Scientist: The target is a halobacterial output domain-containing protein from Halomicrobium.

Target sequence: MNDDLVVEYDAEFDRHVVEFDADDDWSTSEMVVYAMSEVSGEEPTALRPLGTVIDPDALDTIFDRCPDDGRGDAHISFEYEGYEVTVYSHGRLTITEPRS

Starting minibinder sequence: SSKKKELSATYGGKKFDITLDGNVLTIVATNADGTTASIVMTLDEDEDEIKELAPLLFAVLAGADEEKPFDYEAFLESDFFREFLYLLFGEEEN

Structure prediction before any mutation:
Amino acid sequence: MNDDLVVEYDAEFDRHVVEFDADDDWSTSEMVVYAMSEVSGEEPTALRPLGTVIDPDALDTIFDRCPDDGRGDAHISFEYEGYEVTVYSHGRLTITEPRS
Amino acid sequence: SSKKKELSATYGGKKFDITLDGNVLTIVATNADGTTASIVMTLDEDEDEIKELAPLLFAVLAGADEEKPFDYEAFLESDFFREFLYLLFGEEEN
């Protein structure tokens, strides 16, 4: 487990809650890739490039512009590697296996 | 007061279903394979700020195509974007 992220598993909903330190060393797109790597057990280079699913530069830019205090609160959801990923504006994301 | 506005349209080969409920904006993009990507946000932006933000929202939801990246200039000049702005800020009452 990477020291810069905290992963908790919520067995009730079969999802991972991933939180990154708010110190801005991580772009949102990096957070997604590293979280997916940790959850799936695959190395980052074995994952589909995130850019084939969502525009990583636009993703990063959106969350750079959103306020931290919830006034411009936003979340973005998409499928990646067969999981449902939801990205929140506070360096938090969830990764859920699809319920097929 | 409890008014909800909706827009459904295709842009760039992808279907978008857009809802504004009060100041809560929801955009759902549906891919050809039926998978979706979505954004939910509380709007606090004025029209000029939305003109800067909206291309990014739709670029994110459109995904990347290595052969055909999102064309920001074409989007800003599209009828789709004009309808989107009208959804958010239009008040024609005739």

All structures and effects on binding discussed here are computed predictions, not laboratory measurements.

The first variant makes the binder swaps E52I and L56A. Glu52 forms a salt bridge with target Arg65, and Leu56 rests against target Thr61 and Ile62. What happens?

Colleague: Predicted affinity is about the same, so the starting design remains the baseline. The salt bridge goes, but Ala56 keeps both contacts. Binder Ile39 and Leu61 now reach target Ile62 and Ile76 respectively, which may compensate.

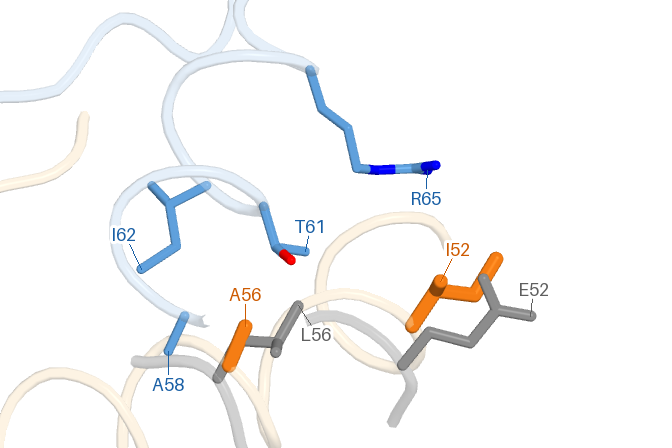
L56A and E52I near target Ala58, Thr61, Ile62 and Arg65, with old side chains gray, new ones orange and target residues blue. Here and below, any dashes link polar atoms that lie close in one sampled model; a bond that most other predictions lack is treated as absent in the text.

Scientist: What about L53M with E66N? Leu53 grazes target Arg65, and Glu66 has no steady partner.

Colleague: The variant ranks level with the baseline. Met53 brushes target Arg71 and Asn66 brushes target Thr52, probably too lightly to matter.

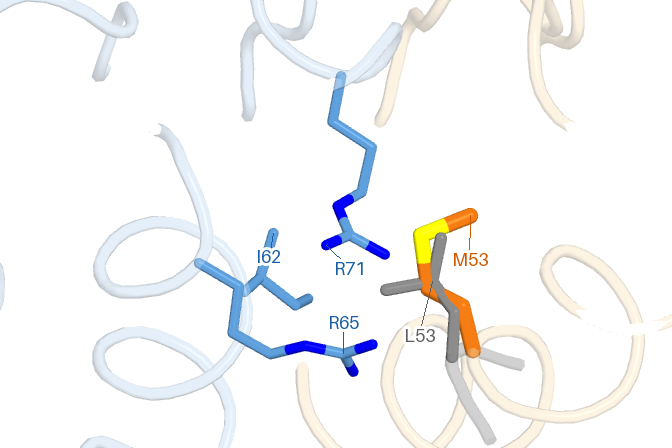
L53M beside target Ile62, Arg65 and Arg71.

Scientist: And V40P with A64H? Val40, in the binder's fourth strand, shares a backbone hydrogen bond with target His75, as loop residue Ala64 does with target Gly51.

Colleague: That is a large predicted loss. His64 keeps its bond, but Pro40 does not, and binder Leu57 leaves target Ile62. Proline has no amide hydrogen, so disrupted strand pairing is the likely cause, despite new bonds between binder Thr36 and target Glu79.

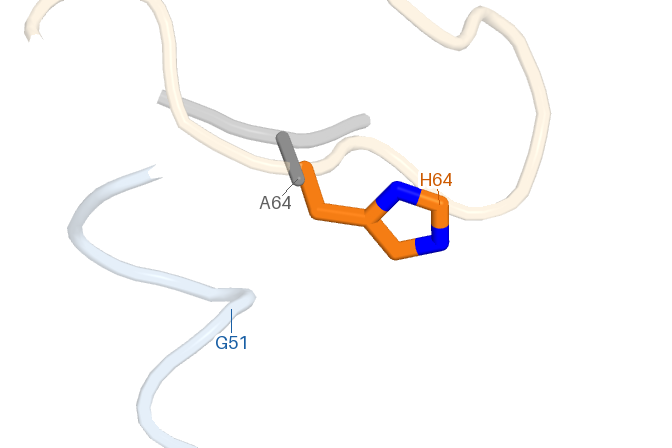
A64H beside target Gly51.

Scientist: Next come T42P, L56I, L57I and A64G. Thr42 and Ala64 bond to the target backbone at Asp73 and Gly51. Both leucines, in the binder's first helix, meet target Ile62, with Leu56 also on Thr61.

Colleague: The modelled interface improves, and this becomes the baseline. Both backbone bonds go, but Pro42 sits against target Ala74, Ile56 adds target Ala58, and binder Asp44 pairs with target Arg71. Ile57 keeps its contact, while Gly64 skims target residues 51 to 54. Better packing may outweigh the lost bonds, though no single swap can take the credit.

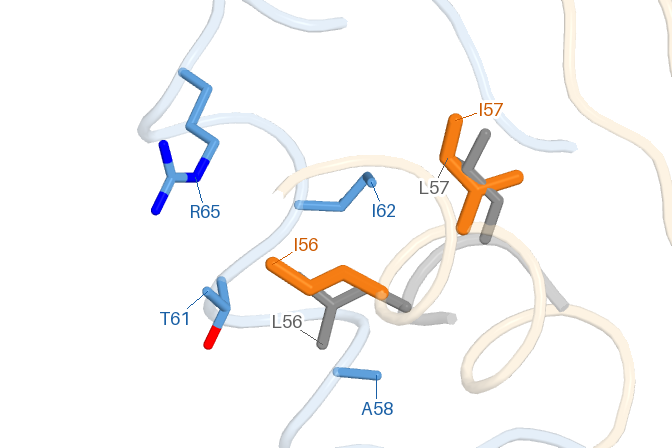
L56I and L57I near target Ala58, Thr61, Ile62 and Arg65.

Scientist: From there, what do V40I, P42Y, D44E and E52L do? The old residues engage target His75, Ala74, Arg71 and Arg65, respectively.

Colleague: They are predicted to weaken binding. Ile40 preserves the strand pairing, but Tyr42 makes only glancing contacts, and binder positions 44, 45 and 52 lose salt bridges. Loosening around the strand's end may be responsible.

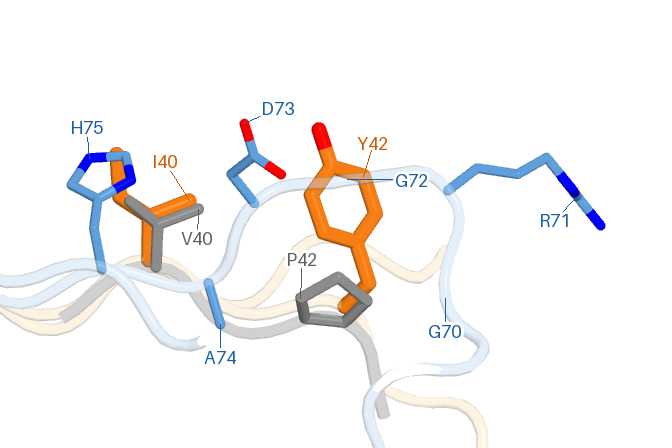
V40I and P42Y along target Gly70 through His75.

Scientist: Consider T36R, D44L, A59N and G63F. Asp44 has its bridge to target Arg71. Thr36 lightly touches the target strand, and Ala59 and Gly63 skim the area around target Asp55.

Colleague: The ranking hardly moves. Asn59 hydrogen-bonds to target Asp55, Phe63 covers target residues 51 to 55, and Leu44 meets target Pro67. Several lost contacts with target Arg71 may offset those additions.

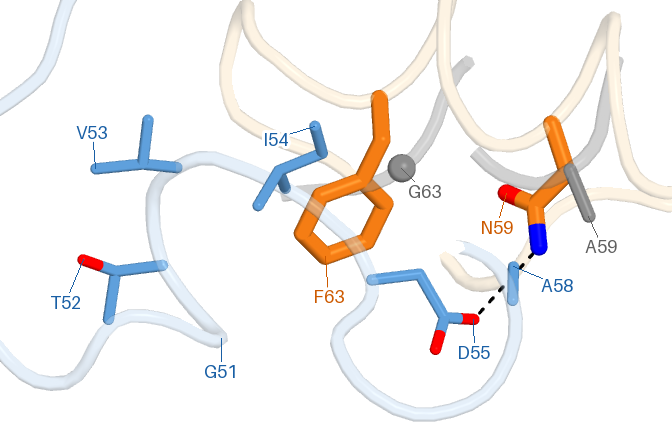
G63F and A59N near target Gly51 through Asp55 and Ala58.

Scientist: How do A37G, M41Q, L43I and D65Y fare? Met41 nestles among target Ile62, Phe63, Arg71 and Ala74, while the others have little or no contact.

Colleague: Predicted affinity decreases. Gln41 retains only a faint touch on target Ala74, although Tyr65 gains a backbone bond to target Gly51. Putting a polar amide into a largely hydrophobic site is a plausible cause.

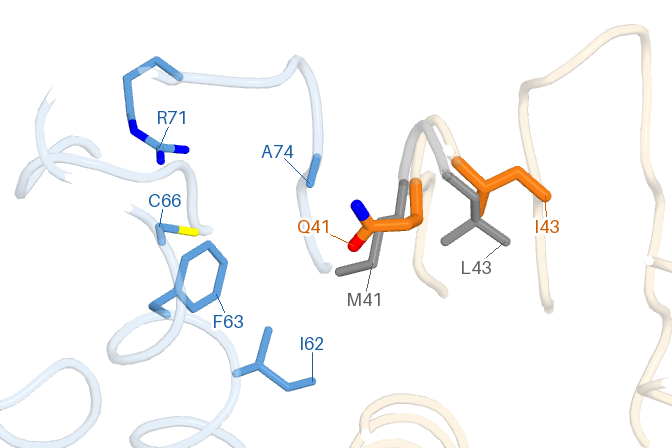
M41Q and L43I near target Ile62, Phe63, Cys66, Arg71 and Ala74.

Scientist: What of T36K and V60L? Thr36 skims target Ser77 through Glu79, and Val60 lies against target Ile54, Ala58 and Ile76.

Colleague: There is no clear predicted change. Lys36 stays peripheral, and Leu60 adds target Leu59 to the same contacts. A slightly larger aliphatic side chain seems to fit here without helping.

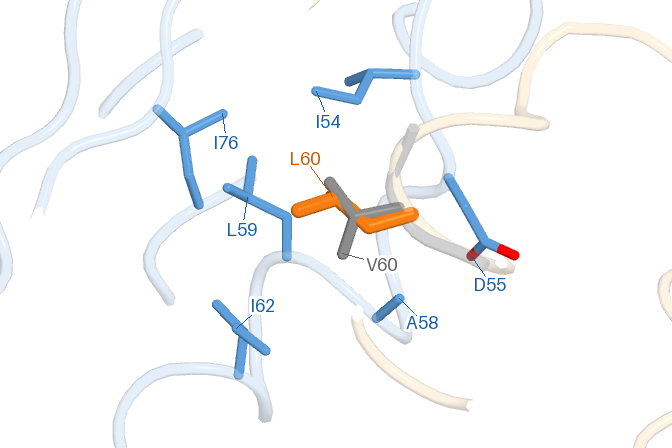
V60L among target Ile54, Ala58, Leu59, Ile62 and Ile76.

Scientist: Now take T35M, I39H, P42R and E52R, where the old residues contact target Glu79, Ile76, Ala74 and Arg65, in that order.

Colleague: This variant ranks lower. Arg42 gains a salt bridge to target Asp73, but those from binder positions 44 and 52 disappear. Met35 and His39 keep their partners, which leaves a polar ring against target Ile76, possibly a poor match.

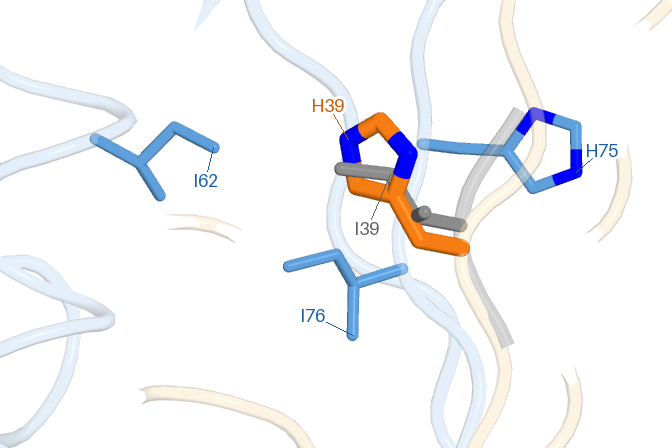
I39H near target Ile62, His75 and Ile76.

Scientist: And V40S with G64A? Val40 pairs with and leans on target His75, while Gly64 just reaches target residues 51 to 54.

Colleague: The modelled interface deteriorates. Ser40 keeps both interactions and Ala64 gains a backbone bond to target Val53, so their contacts don't explain it. Binder Met41 does lose target Arg71, and serine may support the strand less well than valine.

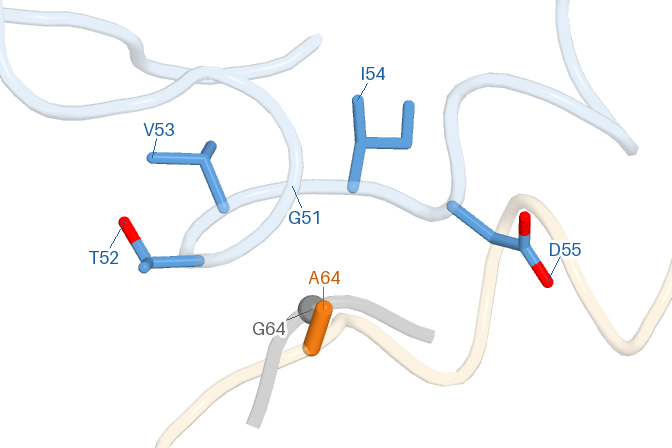
G64A beside target Gly51 through Asp55.

Scientist: What follows from A37P and E52A? Ala37 grazes target Ser77 and Phe78, and Glu52 bridges to target Arg65.

Colleague: Predicted affinity holds roughly steady. Pro37 settles against target Phe78, while binder positions 44 and 52 lose their salt bridges. Either the packing compensates or those bridges contribute little.

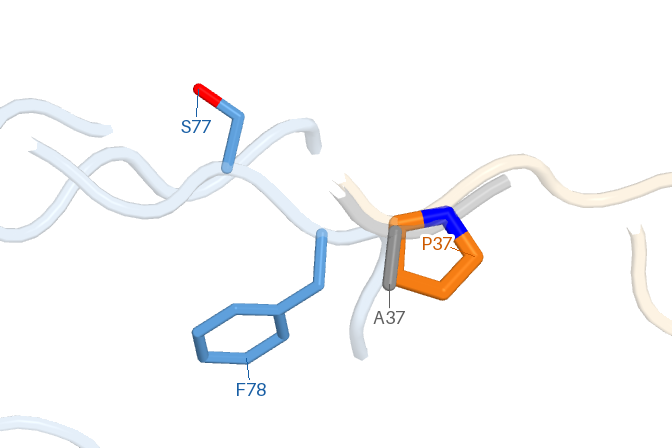
A37P beside target Ser77 and Phe78.

Scientist: Then there are I39T, P42T, E52Y and V60Y. The first three positions touch target Ile76, Ala74 and Arg65, and Val60 faces target Ile54, Ala58 and Ile76.

Colleague: The variant ranks far lower. The binder cannot be placed reliably, so its new contacts are unknown. Tyrosine may crowd position 60 while threonine thins the hydrophobic surface, but that is conjecture.

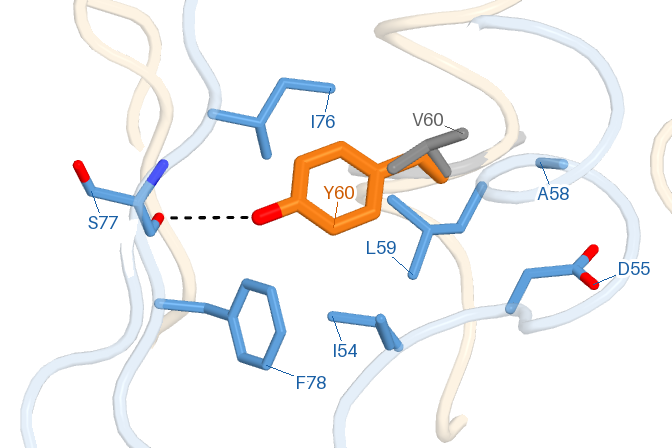
V60Y with target Ile54, Ala58, Leu59, Ile76 and Phe78.

Scientist: How about I57L and A59V? Ile57 rests on target Ile62, and Ala59 brushes target Asp55 and Ala58.

Colleague: Neither a predicted gain nor a loss emerges. Leu57 keeps its partner and Val59 packs more closely, while binder Thr35 and Met41 each shed a contact. Position 57 seems to accept either isomer.

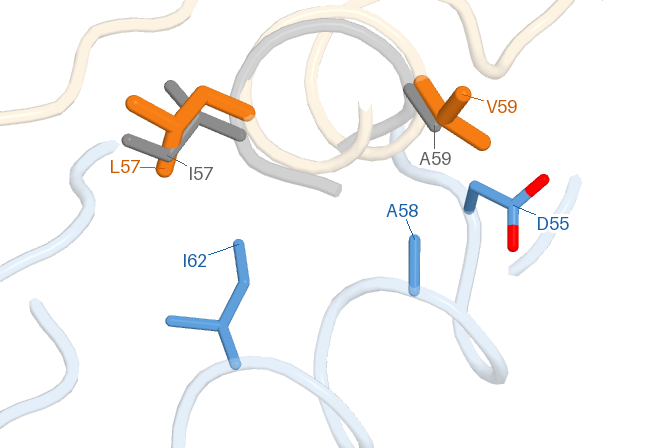
A59V and I57L near target Asp55, Ala58 and Ile62.

Scientist: What do I39M and V60W give? Both old residues touch target Ile76, with Val60 also on Ile54 and Ala58.

Colleague: Predicted affinity decreases sharply. Yet Met39 adds target Ile62, and Trp60 adds target Leu59, Ile62 and Phe78. More contact need not mean a better fit: the bulky ring may strain the packing between the target's helix and strand, though methionine could share the blame.

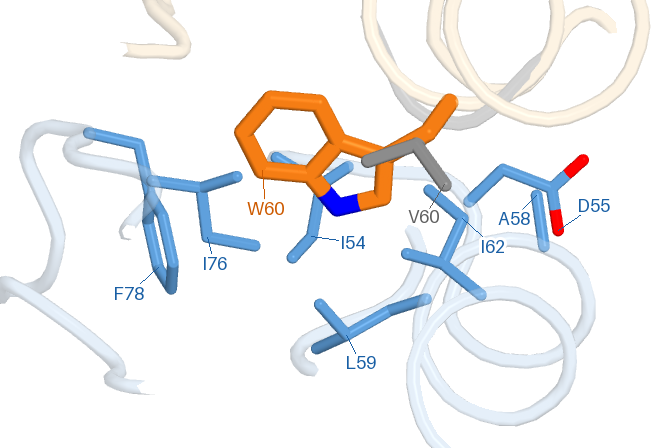
V60W among target Ile54, Ala58, Leu59, Ile62, Ile76 and Phe78.

Scientist: And T35K with A37M? Thr35 lies against target Glu79, and Ala37 grazes target Ser77 and Phe78.

Colleague: The pair is predicted to strengthen binding and joins the baseline. Met37 reaches target Ile54 and Phe78, and binder Gly64 gains a backbone bond to target Val53. Lys35 hardly touches target Glu79, so hydrophobic packing is a likelier reason than charge pairing, although neither swap appears alone.

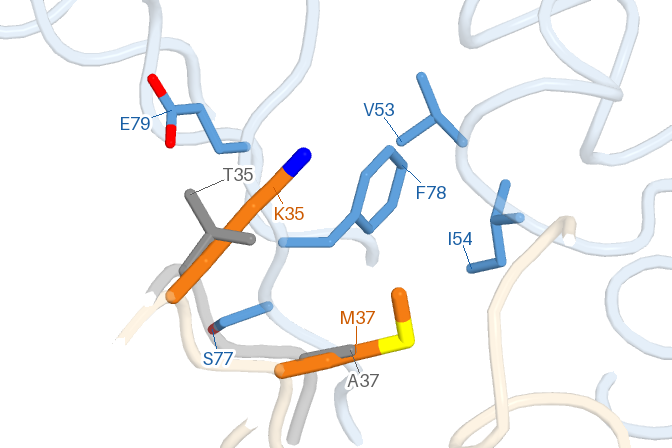
A37M and T35K near target Val53, Ile54, Ser77, Phe78 and Glu79.

Scientist: On that baseline, consider I39T, P42A, L53V and I56T. Ile39 and Pro42 meet target Ile76 and Ala74, Leu53 grazes target Arg65, and Ile56 spans target Ala58, Thr61, Ile62 and Arg65.

Colleague: The result is a predicted loss. Thr39 hydrogen-bonds to the backbone of target His75 and Val53 leans on target Arg65, but Ala42 disengages and Thr56 keeps only target Ala58 and Ile62. Reduced hydrophobic coverage probably outweighs the additions.

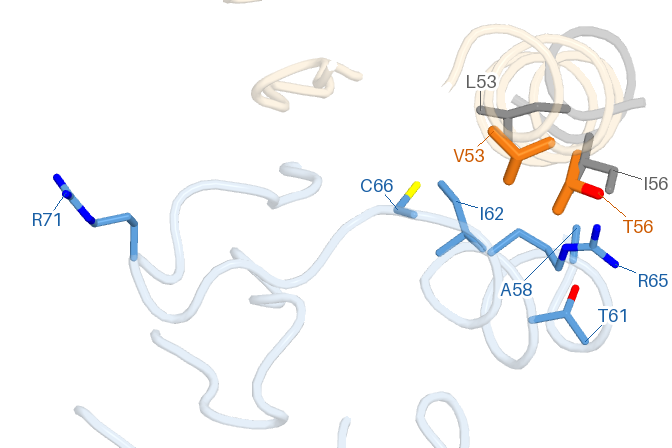
I56T and L53V near target Ala58, Thr61, Ile62 and Arg65.

Scientist: What about I39L, E52Q, I56H and E66P? Ile39 meets target Ile76, Glu52 pairs with target Arg65, Ile56 lies along the target helix, and Glu66 skims target Gly51.

Colleague: The variant ranks about the same. Leu39 keeps its contact, the salt bridge goes, and His56 retains only target Thr61. Pro66 now rests on target Gly51 and Thr52, and binder Met37 and Val60 extend their packing, perhaps making up the difference.

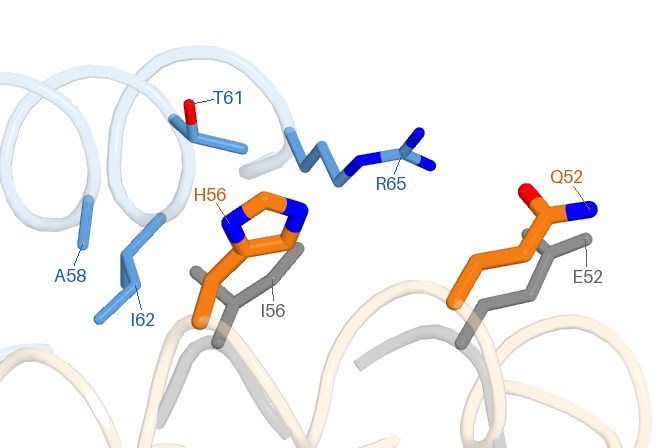
I56H and E52Q near target Ala58, Thr61, Ile62 and Arg65.

Scientist: How does L53Q with V60L compare? Leu53 brushes target Arg65, and Val60 sits among target Ile54, Ala58, Ile62 and Ile76.

Colleague: It ranks lower. Gln53 bonds to the backbone of target Ile62 and Leu60 adds target Leu59, but binder Ile56 loses target Thr61. V60L is tolerated in the earlier variant, so glutamine may be the cause, or leucine may fit less well with binder Met37 present.

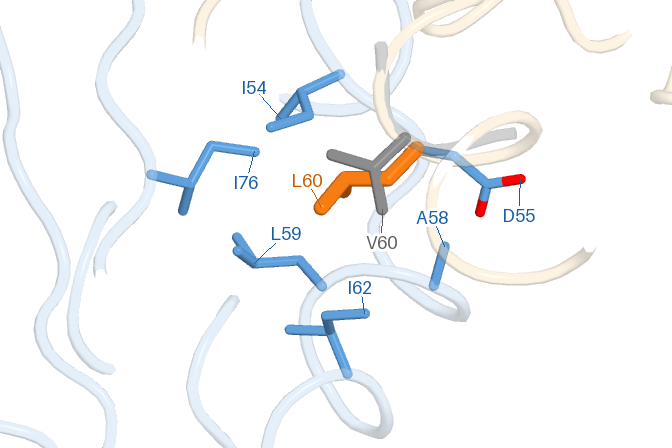
V60L near target Ile54, Ala58, Leu59, Ile62 and Ile76.

Scientist: And S38T with D44S? Ser38 shares a backbone bond with target Ser77, and Asp44 has no steady contact in this baseline.

Colleague: Predicted affinity is essentially unchanged. Thr38 keeps the bond, presumably because it depends on the main chain, and Ser44 only brushes target Arg71.

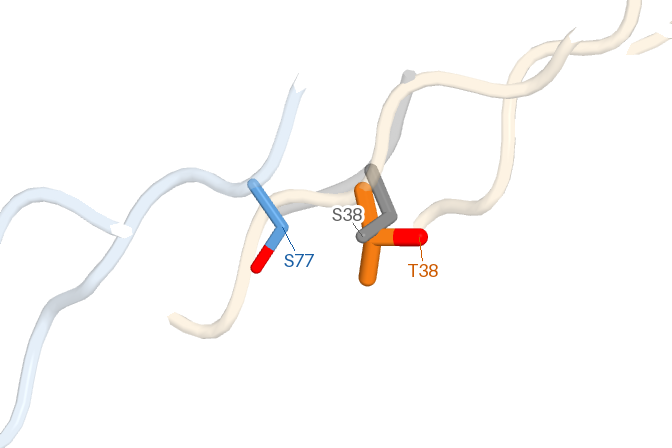
S38T beside target Ser77.

Scientist: Which design is best overall?

Colleague: The baseline carrying T35K, A37M, T42P, L56I, L57I and A64G. It ranks higher than the start, and its interface is predicted with confidence.

Final sequence: SSKKKELSATYGGKKFDITLDGNVLTIVATNADGKTMSIVMPLDEDEDEIKELAPIIFAVLAGGDEEKPFDYEAFLESDFFREFLYLLFGEEEN

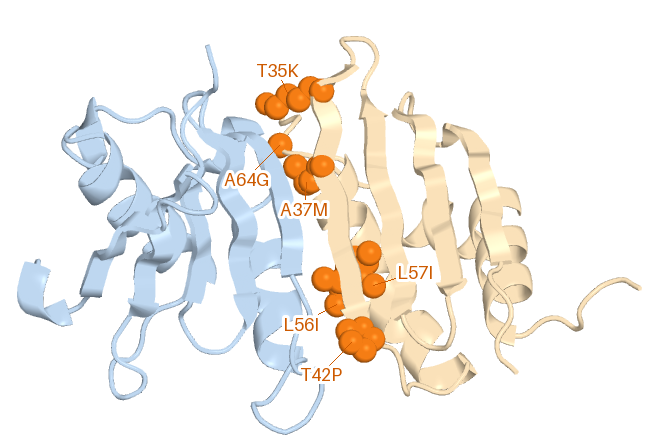
The final complex, with the target pale blue, the binder pale orange and side chains that differ from the start as orange spheres.

Scientist: So what does this target want from a binder?

Colleague: The predictions favor a strand that pairs with the target's, through backbone bonds from binder Ser38 and Val40 to target Ser77 and His75. Along it they favor nonpolar side chains: methionine at 37 for target Ile54 and Phe78, isoleucine or perhaps leucine at 39 for target Ile76, and Met41 and Pro42 by target Ala74.

On the binder helix, they favor medium aliphatic residues at 56 and 57 against target Ile62, and a compact valine at 60 among target Ile54, Ala58, Ile62 and Ile76. Binder Gly64 adds a backbone bond to target Val53, while the salt bridge from binder Glu52 looks dispensable.

They disfavor proline at 40, large aromatics at 60, and polar residues at 39 or 41, with the caution that each of these is inferred from swaps made in combination.